Client: How does an antibody grip a site that combines a strand's polar backbone, greasy helix side chains and charged neighbours? The target is a polyketide cyclase from Mesorhizobium.

Target sequence: MNRYTVETMSGAEPVSVSYAKTVSAKSAAEWVTGRNVQDWQEETEWVRVTDNTNRVVYKFAFKSPWDGF

Starting antibody Fv: VH: QVQLVQSGAEVKKPGASVKVSCKGSGYNFAKYSIHWVRQAPGQRLEWIGEIDMEKDIEKYNQKFKGRVTLTVDISASTAYMELSSLRSEDTAVYYCARTDGGDNLDIWGQGTLVTVSS VL: DVVMTQSPLSLPVTPGEPASISCRSSQSLTMSNDNIKLNWYLQKPGQSPQLLIYGASNRASGVPDRFSGSGSGTDFTLKISRVEAEDVGVYYCMQEGHLPYTFGQGTKVEIK

Computed backbone of the complex, before any changes:
Amino acid sequence: MNRYTVETMSGAEPVSVSYAKTVSAKSAAEWVTGRNVQDWQEETEWVRVTDNTNRVVYKFAFKSPWDGF
Amino acid sequence: QVQLVQSGAEVKKPGASVKVSCKGSGYNFAKYSIHWVRQAPGQRLEWIGEIDMEKDIEKYNQKFKGRVTLTVDISASTAYMELSSLRSEDTAVYYCARTDGGDNLDIWGQGTLVTVSS
Amino acid sequence: DVVMTQSPLSLPVTPGEPASISCRSSQSLTMSNDNIKLNWYLQKPGQSPQLLIYGASNRASGVPDRFSGSGSGTDFTLKISRVEAEDVGVYYCMQEGHLPYTFGQGTKVEIK
């Protein structure tokens, strides 16, 4: 498991900061936010996940309940 | 009976720190998250953060810009919230609350008044 | 931050009459897993908040059935079918769908 810093973002600004220890950046984002995520594609609302062990940054957007079609 | 009992009222000067305790009893303390919420006089409730002992997750409202530290002592069934660099606008009643296992705050502490004045 | 807007902010009621409180969120609270992350709390005078409704519509343990909640997406309602004197206090909606979690302004229910 790696340590992650998970920031929920509004544009360029973090609005929350969370710390999690999980098996992946995606699971860190989903466990912290309680929401399913996908790759970020310039959405204004998004999640920045920093792998503090490997010093890698991941960017996610939230899936909509309606996007499953 | 399930309850959360908080430490007593505090009076602080600007620039100081405060550490509020929240002791749980009557349940398996480590199985439920502890949230911290405050209420300034005449204002709405404001979420500060959450510590989830089971998932090992800490969540913080960025409004407090790293001034808040949430910790737990599981052997003492006690959670702590430390707020540093106190300002007059931090004067509020501070509550701890636990989840009911479904992300809902079903048990609340009695509140701790923190007064920040020069 | 998700803005939670309650109306009315003040609600004088006569005992035995119905009451209705609206809560609107600036973003949907229906999550990607279909859970609705909207709760209602009552803060009676001089007391800590207490949970009334979770998941928009589920009564918490020990809450009388005169309380009901409804809604999805961005629009939510708390109803009290017959207000009793013990129901006075400030009612808050809270969202837990988007970090940071946020509360509405509160609706003060009082006997007129």
């Amino acid at each position: 498991m790696n340590r992650y810093t998970v920031e929920t973002m509004s544009g360029a600004e973090p609005v929350s900061v969370s710390y999690a220890k999980t098996v992946s950046a995606k699971s860190a984002a989903e466990w912290v936010t309680g929401r399913n995520v996908q790759d970020w594609q310039e959405e204004t609302e998004w999640v920045r996940v920093t792998d503090n062990t490997n010093r890698v940054v991941y960017k996610f957007a939230f899936k909509s309940p309606w996007d499953g079609f | 009976q399930v309850q959360l009992v908080q430490s007593g009222a505090e009076v602080k000067k600007p620039g100081a720190s405060v550490k509020v305790s929240c002791k749980g009893s009557g349940y398996n303390f480590a199985k439920y998250s502890i949230h911290w919420v405050r209420q300034a006089p005449g204002q709405r409730l404001e979420w500060i953060g959450e510590i989830d002992m089971e998932k090992d997750i800490e969540k913080y409202n960025q409004k407090f810009k790293g001034r808040v530290t949430l910790t737990v002592d599981i052997s003492a069934s006690t959670a702590y919230m430390e707020l540093s660099s106190l300002r007059s606008e931090d004067t509020a009643v501070y509550y701890c609350a636990r989840t009911d296992g479904g992300d809902n705050l079903d048990i609340w502490g009695q509140g701790t008044l923190v007064t920040v004045s020069s | 931050d998700v803005v939670m807007t309650q109306s009315p902010l003040s609600l004088p009621v006569t005992p035995g009459e119905p009451a209705s409180i609206s809560c609107r969120s600036s973003q949907s609270l229906t999550m990607s897993n279909d859970n609705i992350k909207l709760n209602w709390y009552l803060q009676k005078p001089g007391q800590s908040p207490q949970l009334l409704i979770y998941g928009a519509s589920n009564r918490a343990s020990g809450v009388p059935d005169r309380f009901s909640g409804s809604g999805s997406g961005t629009d939510f309602t708390l109803k009290i079918s017959r207000v009793e004197a013990e129901d006075v206090g400030v009612y808050y909606c809270m969202q837990e769908g988007h970090l940071p979690y946020t509360f509405g302004q509160g609706t003060k229910v009082e006997i007129k």

Consultant: It has to replace the water around polar groups with hydrogen-bond partners while covering the nonpolar ones. Every structure and outcome here is a model's prediction, untested by any assay. HC and LC mark the binder's heavy and light chains, each numbered sequentially.

At the start, HC Glu58, Tyr60 and Gln62 pair backbone to backbone with target strand residues Tyr19, Val17 and Val15, respectively. HC Lys55, Ile57 and Lys59 and LC Leu99 lie against the target helix at Trp31 to Thr33. LC Pro100 rests on target Val15, and LC His98 hydrogen-bonds to target Arg35.

Client: What does LC p.Leu99Thr do in CDR-L3?

Consultant: This mutant is predicted to bind far more weakly than the start. Leucine nestles against target Thr8, Val32 and Thr33, and its backbone hydrogen-bonds to Thr8. Threonine yields no reliable bound arrangement, perhaps because it is too short and polar to cover that patch.

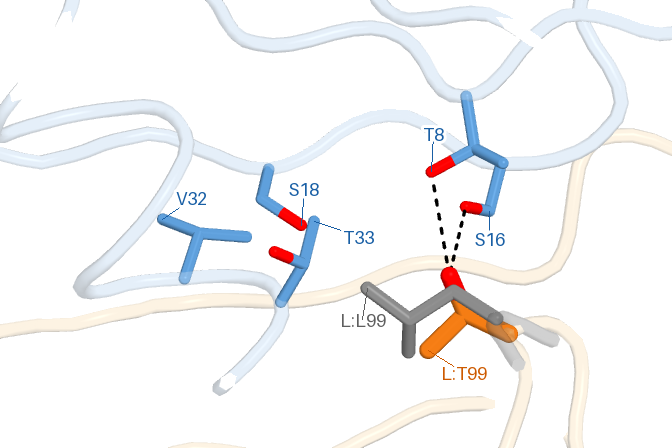
LC p.Leu99Thr, with the old side chain gray, the new one orange, and target residues including Thr8, Val32 and Thr33 blue. Dashes in these pictures mark polar contacts in a single prediction; the description keeps to bonds found in a majority of the models.

Client: And a longer side chain, LC p.Leu99Lys?

Consultant: It also ranks far lower, and the model cannot place it with confidence. Length alone seems insufficient: lysine lacks leucine's branching and would bring a charge to a partly nonpolar surface.

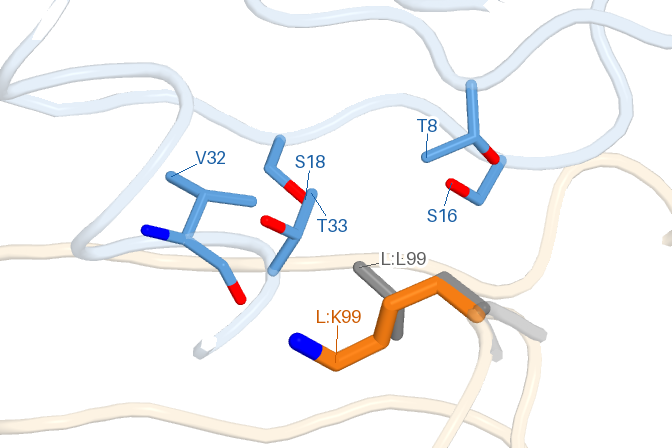
LC p.Leu99Lys laid onto the earlier pose, near target Thr8, Val32 and Thr33.

Client: What about HC p.Lys59Gly in CDR-H2?

Consultant: Predicted binding is far weaker. Lysine lies along target Ser18 and Val32 and hydrogen-bonds to the Val32 backbone. Glycine has no side chain for either job and may loosen the local backbone, though no dependable complex emerges to show this.

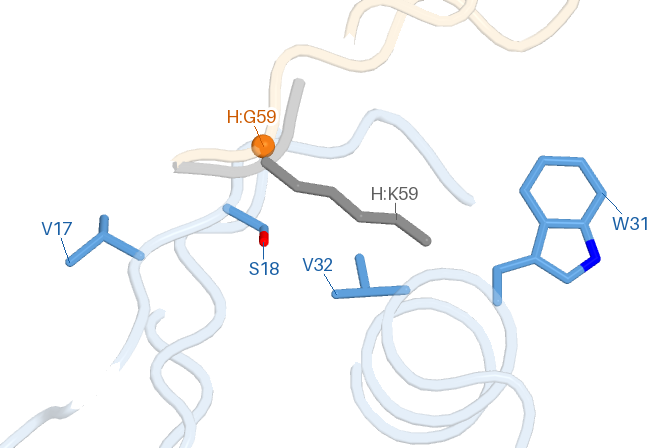
HC p.Lys59Gly superimposed on the earlier pose, beside target Ser18 and Val32.

Client: How does HC p.Lys59Gln compare with the start?

Consultant: It ranks far lower, again with uncertain placement. Glutamine can donate hydrogen bonds but is shorter and neutral, so the contact with target Val32 may need lysine's reach or charge.

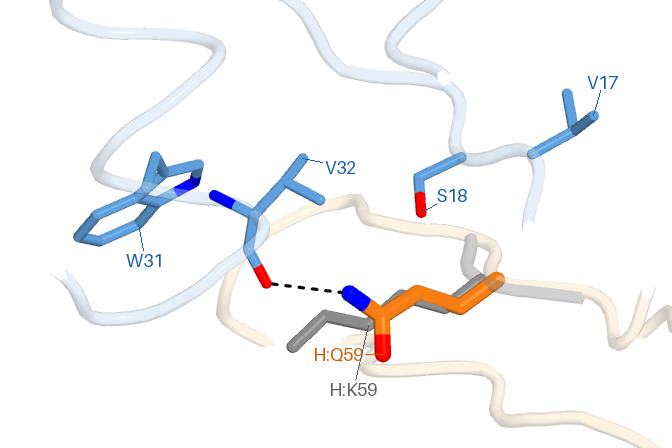
HC p.Lys59Gln with target Val17, Ser18, Trp31 and Val32.

Client: Next door, what happens with HC p.Glu58Pro?

Consultant: The mutant is predicted to bind far more weakly, and its geometry is unresolved. Glutamate pairs with target Tyr19 through its backbone. Proline lacks an amide hydrogen and restricts backbone angles, which probably disrupts that pairing.

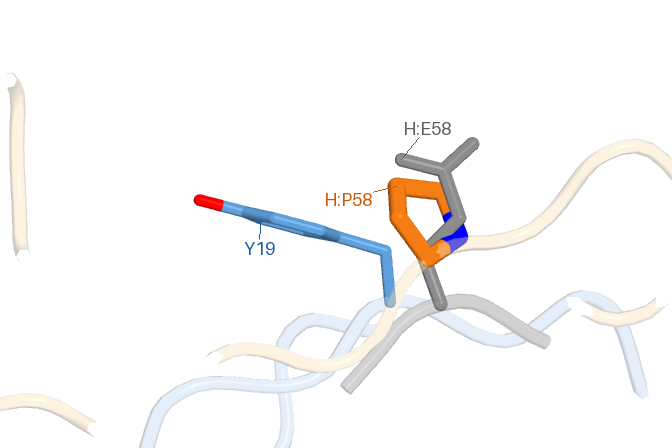
HC p.Glu58Pro overlaid on the earlier pose, next to target Tyr19.

Client: And removing a proline, with LC p.Pro100Ala?

Consultant: That ranks far higher and becomes the running best. Proline presses on target Val15, whereas alanine only grazes Thr8, Val15 and Ser16. These faint contacts do not explain the gain. Possibly, losing the ring lets CDR-L3 settle with less strain.

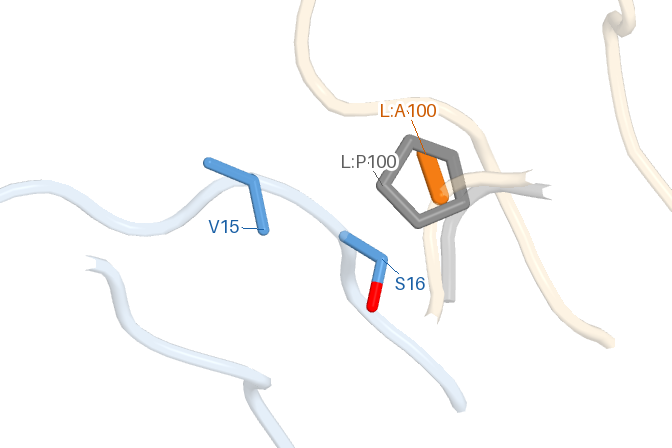
LC p.Pro100Ala beside target Val15 and Ser16.

Client: What comes of adding LC p.Ser28Gly and LC p.Gly97Leu?

Consultant: The ranking is essentially unchanged, so neither is kept. LC position 28, in CDR-L1, has no lasting target contact either way. LC position 97 trades a backbone hydrogen bond to target Arg35 for packing against it, and HC Ile57 gains contact with target Ala20. The changes may offset each other.

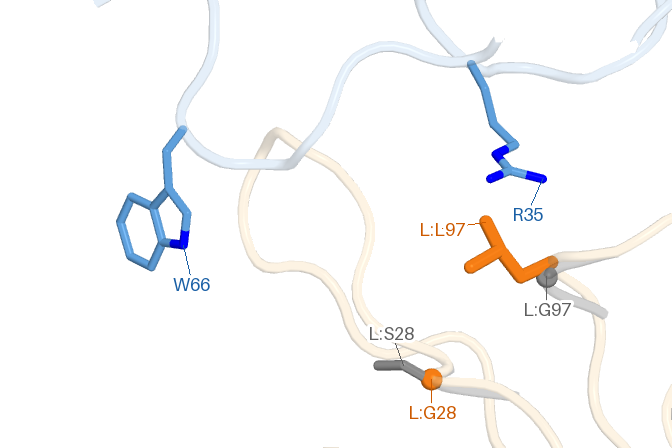
LC p.Gly97Leu and p.Ser28Gly, with target Arg35 and Trp66.

Client: How about HC p.Asp56Glu, HC p.Ile57Leu and LC p.Gly97Glu together?

Consultant: They rank far lower than the running best. HC position 56 loses its light touch on target Tyr19 to Lys21, although HC Leu57 keeps the helix contacts and adds target Ala20. LC Glu97 merely brushes target Arg35, where glycine makes a backbone hydrogen bond. LC His98 also loses its bond to Arg35, and LC Leu99 leaves target Thr33. A disturbed CDR-L3 is plausible, but no single swap can be blamed.

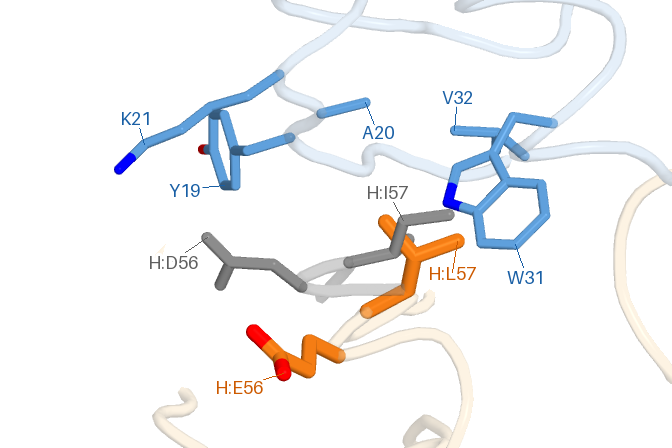
HC p.Ile57Leu and p.Asp56Glu among target Tyr19, Ala20, Lys21, Trp31 and Val32.

Client: What of HC p.Glu58Tyr with LC p.Ser32Gly?

Consultant: This pair is predicted to bind more tightly, and both swaps carry forward. Tyrosine preserves the backbone bond to target Tyr19, while neighbouring HC Ile57 picks up target Ala20. In CDR-L1, position 32 shifts its glancing contact from target Lys63 and Ser64 to Pro65. Tyrosine's liking for strand conformations might help, but the credit cannot be divided.

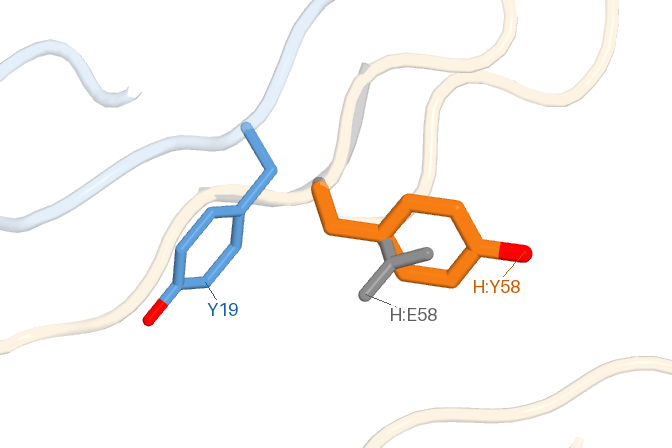
HC p.Glu58Tyr beside target Tyr19.

Client: Then what does HC p.Tyr58Leu do?

Consultant: It ranks about level, so tyrosine stays. Leucine keeps the backbone bond and also leans on target Tyr19, while HC Ile57 loses target Ala20 and Val32. The position appears to accept some side-chain variety when the pairing survives.

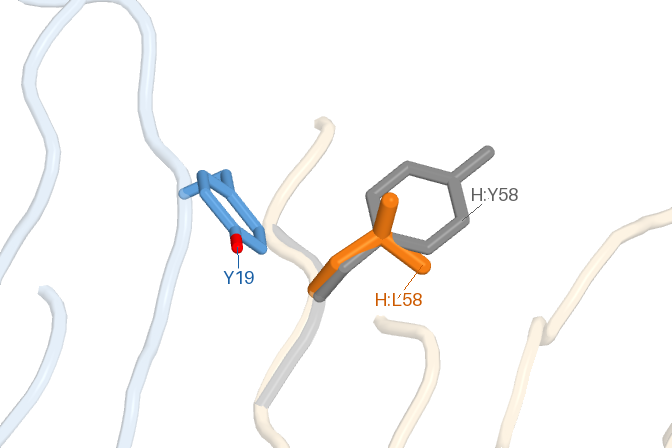
HC p.Tyr58Leu beside target Tyr19.

Client: Suppose two starting residues return, through LC p.Gly32Ser and LC p.Ala100Pro?

Consultant: Predicted binding is weaker. Serine skims target Asn36 as well as Pro65. Proline regains its seat on target Val15, while HC Ile57 loses target Val32. The earlier single swap at LC position 100 makes proline the likelier cause.

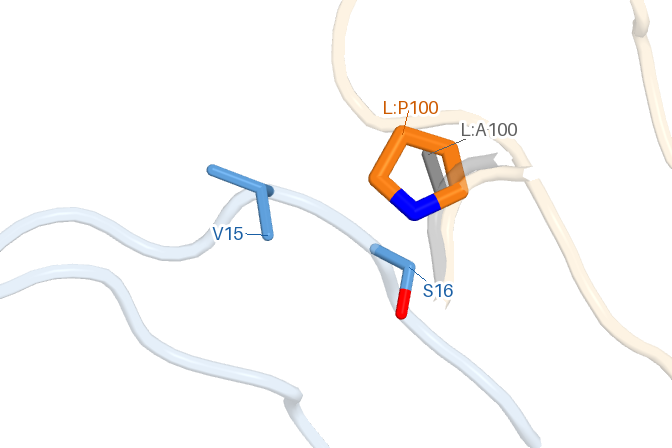
LC p.Ala100Pro with target Val15 and Ser16.

Client: What is the effect of HC p.Asp56Ser?

Consultant: Predicted binding is much the same, and aspartate is retained. In the running best it forms a salt bridge with target Lys21, whereas serine only brushes Tyr19 and Ala20. The bridge may earn little because pairing charges costs them some of their favorable contact with water.

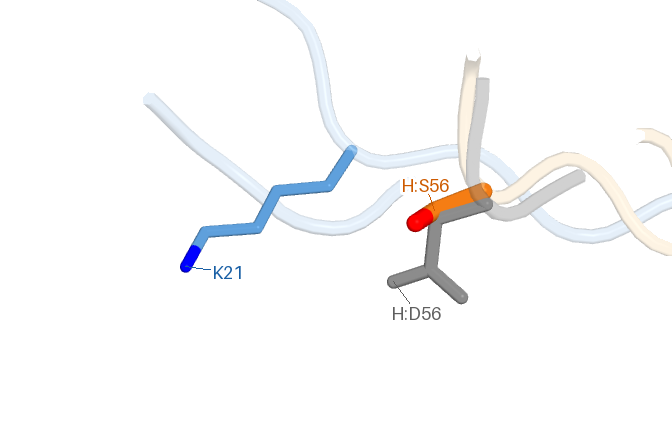
HC p.Asp56Ser near target Lys21.

Client: And HC p.Tyr58Thr with LC p.Gly32Arg and LC p.Gly97Leu?

Consultant: That mutant ranks lower. Threonine maintains the backbone bond to target Tyr19, and arginine grazes target Asp67 and Gly68 instead of Pro65. LC Leu97 settles against target Arg35, which glycine hardly reaches here, while LC Met31 loses its contact with it. The two loops may compete for that arginine, though the swaps' effects cannot be separated.

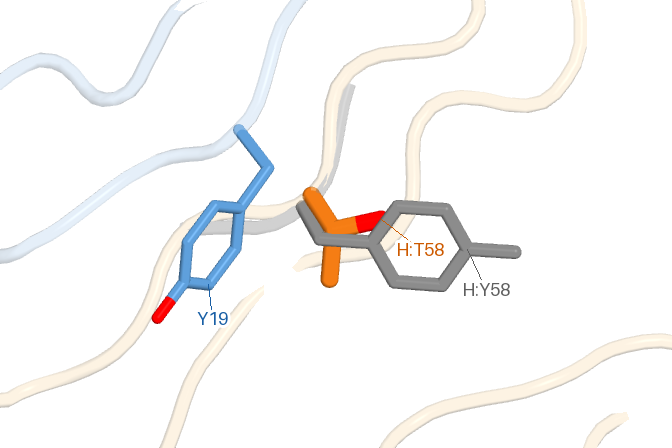
HC p.Tyr58Thr next to target Tyr19.

Client: How do HC p.Ile57Thr, HC p.Lys59Ala and LC p.Gly32Pro fare?

Consultant: The combination is predicted to bind far more weakly, with no trustworthy docking. Isoleucine covers target Ala20, Trp31 and Val32, a nonpolar patch less suited to threonine. Alanine cannot supply lysine's hydrogen bond, and proline would stiffen the binder loop near target Pro65. Given the other mutants at HC position 59, losing lysine could be enough.

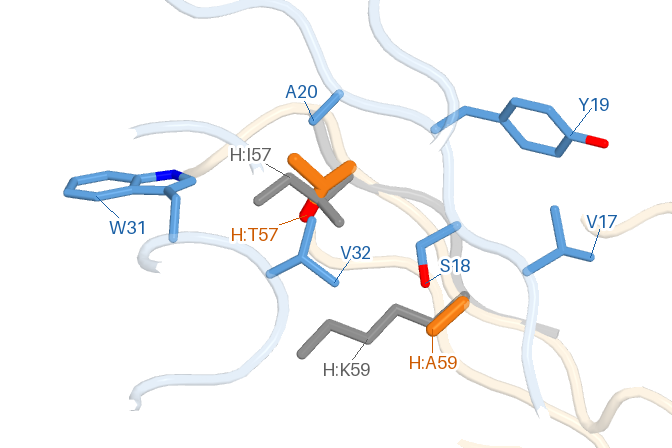
HC p.Ile57Thr and p.Lys59Ala laid onto the earlier pose, with target Ser18, Ala20, Trp31 and Val32.

Client: What about LC p.Ser28Asp, LC p.Met31Phe and LC p.Glu96Asn?

Consultant: This mutant ranks higher, and all three swaps enter the running best. Phenylalanine, like methionine, lies against target Arg35, and an aromatic ring can interact well with arginine's flat, positive end. LC positions 28 and 96 make no persistent target contact before or after, but could act through charge or loop shape, so the gain belongs to the set.

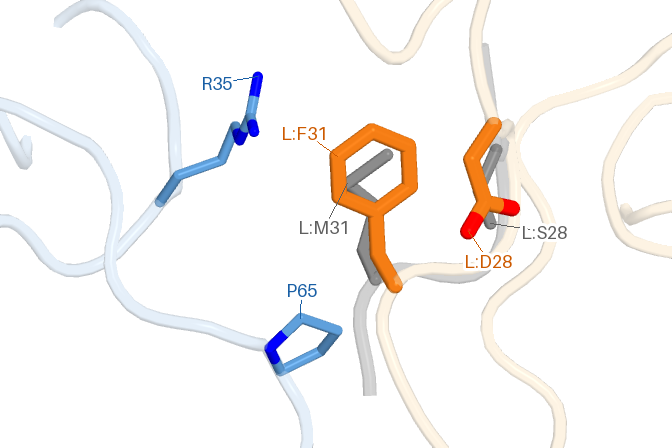
LC p.Met31Phe and p.Ser28Asp, with target Arg35 and Pro65.

Client: What does LC p.Gly32Ser do on its own?

Consultant: It leaves the ranking about where it is, and glycine stays. Glycine lightly touches target Pro65 and Trp66, and serine only Pro65. This supports the inference that proline drives the loss when the two starting residues return together.

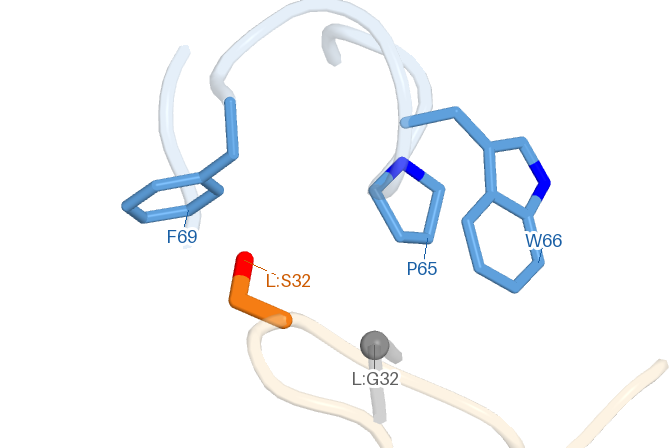
LC p.Gly32Ser near target Pro65, Trp66 and Phe69.

Client: And LC p.Asn33Asp, LC p.Gly97Leu and LC p.Leu99Asp?

Consultant: Far weaker binding is predicted. LC position 33 still rests on target Trp66, and LC position 97 still grazes Arg35. LC Asp99 hydrogen-bonds to target Thr8 and Ser16 but gives up Val32 and Thr33. HC Lys59 also loses its packing on target Val32, and LC His98 its bond to Arg35. The new polar bonds probably cannot replace leucine's nonpolar cover, which fits the threonine and lysine mutants, although the other swaps may contribute.

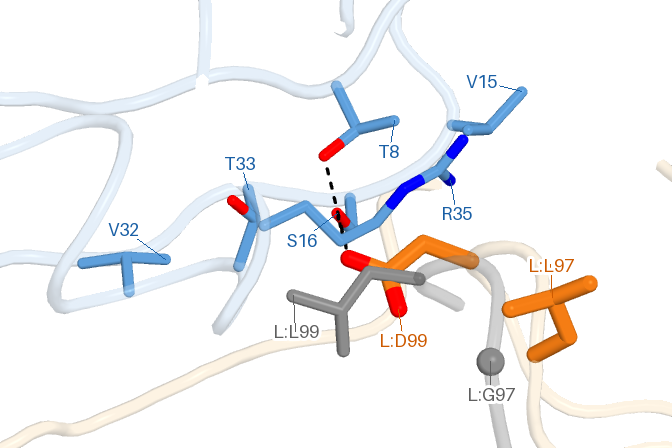
LC p.Leu99Asp and p.Gly97Leu, with target Thr8, Ser16, Val32, Thr33 and Arg35.

Client: Which design comes out best overall?

Consultant: The one carrying HC p.Glu58Tyr with LC p.Ser28Asp, p.Met31Phe, p.Ser32Gly, p.Glu96Asn and p.Pro100Ala. It is predicted to bind far more tightly than the start, with a confidently modelled interface.

Its sequence: VH: QVQLVQSGAEVKKPGASVKVSCKGSGYNFAKYSIHWVRQAPGQRLEWIGEIDMEKDIYKYNQKFKGRVTLTVDISASTAYMELSSLRSEDTAVYYCARTDGGDNLDIWGQGTLVTVSS VL: DVVMTQSPLSLPVTPGEPASISCRSSQDLTFGNDNIKLNWYLQKPGQSPQLLIYGASNRASGVPDRFSGSGSGTDFTLKISRVEAEDVGVYYCMQNGHLAYTFGQGTKVEIK

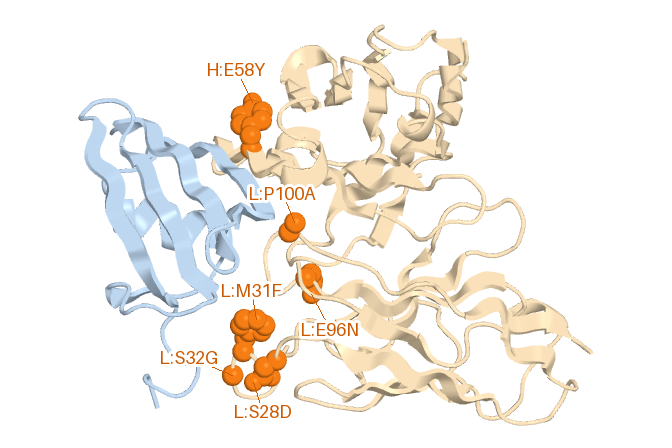
The whole final complex, with the target pale blue, the binder pale orange and side chains that differ from the start as orange spheres.

Client: So what does this target want from a binder?

Consultant: The predictions favor backbone pairing from HC positions 58, 60 and 62 to the target strand between Val15 and Tyr19, with tyrosine or leucine serving about equally at HC 58. Against the target helix, they favor a branched nonpolar leucine at LC 99 and a long, positive lysine at HC 59. HC Lys55 and Ile57 add cover over target Trp31, though neither is tested alone.

They also favor alanine over proline at LC 100. Around target Arg35, the best design offers a hydrogen bond from LC His98 and an aromatic ring at LC 31, the ring being supported only as part of a group. The salt bridge from HC Asp56 seems dispensable, and glycine or serine suits LC 32.

The predictions argue against proline at HC 58, shortening HC Lys59, and polar or charged side chains at LC 99, even ones that offer new hydrogen bonds.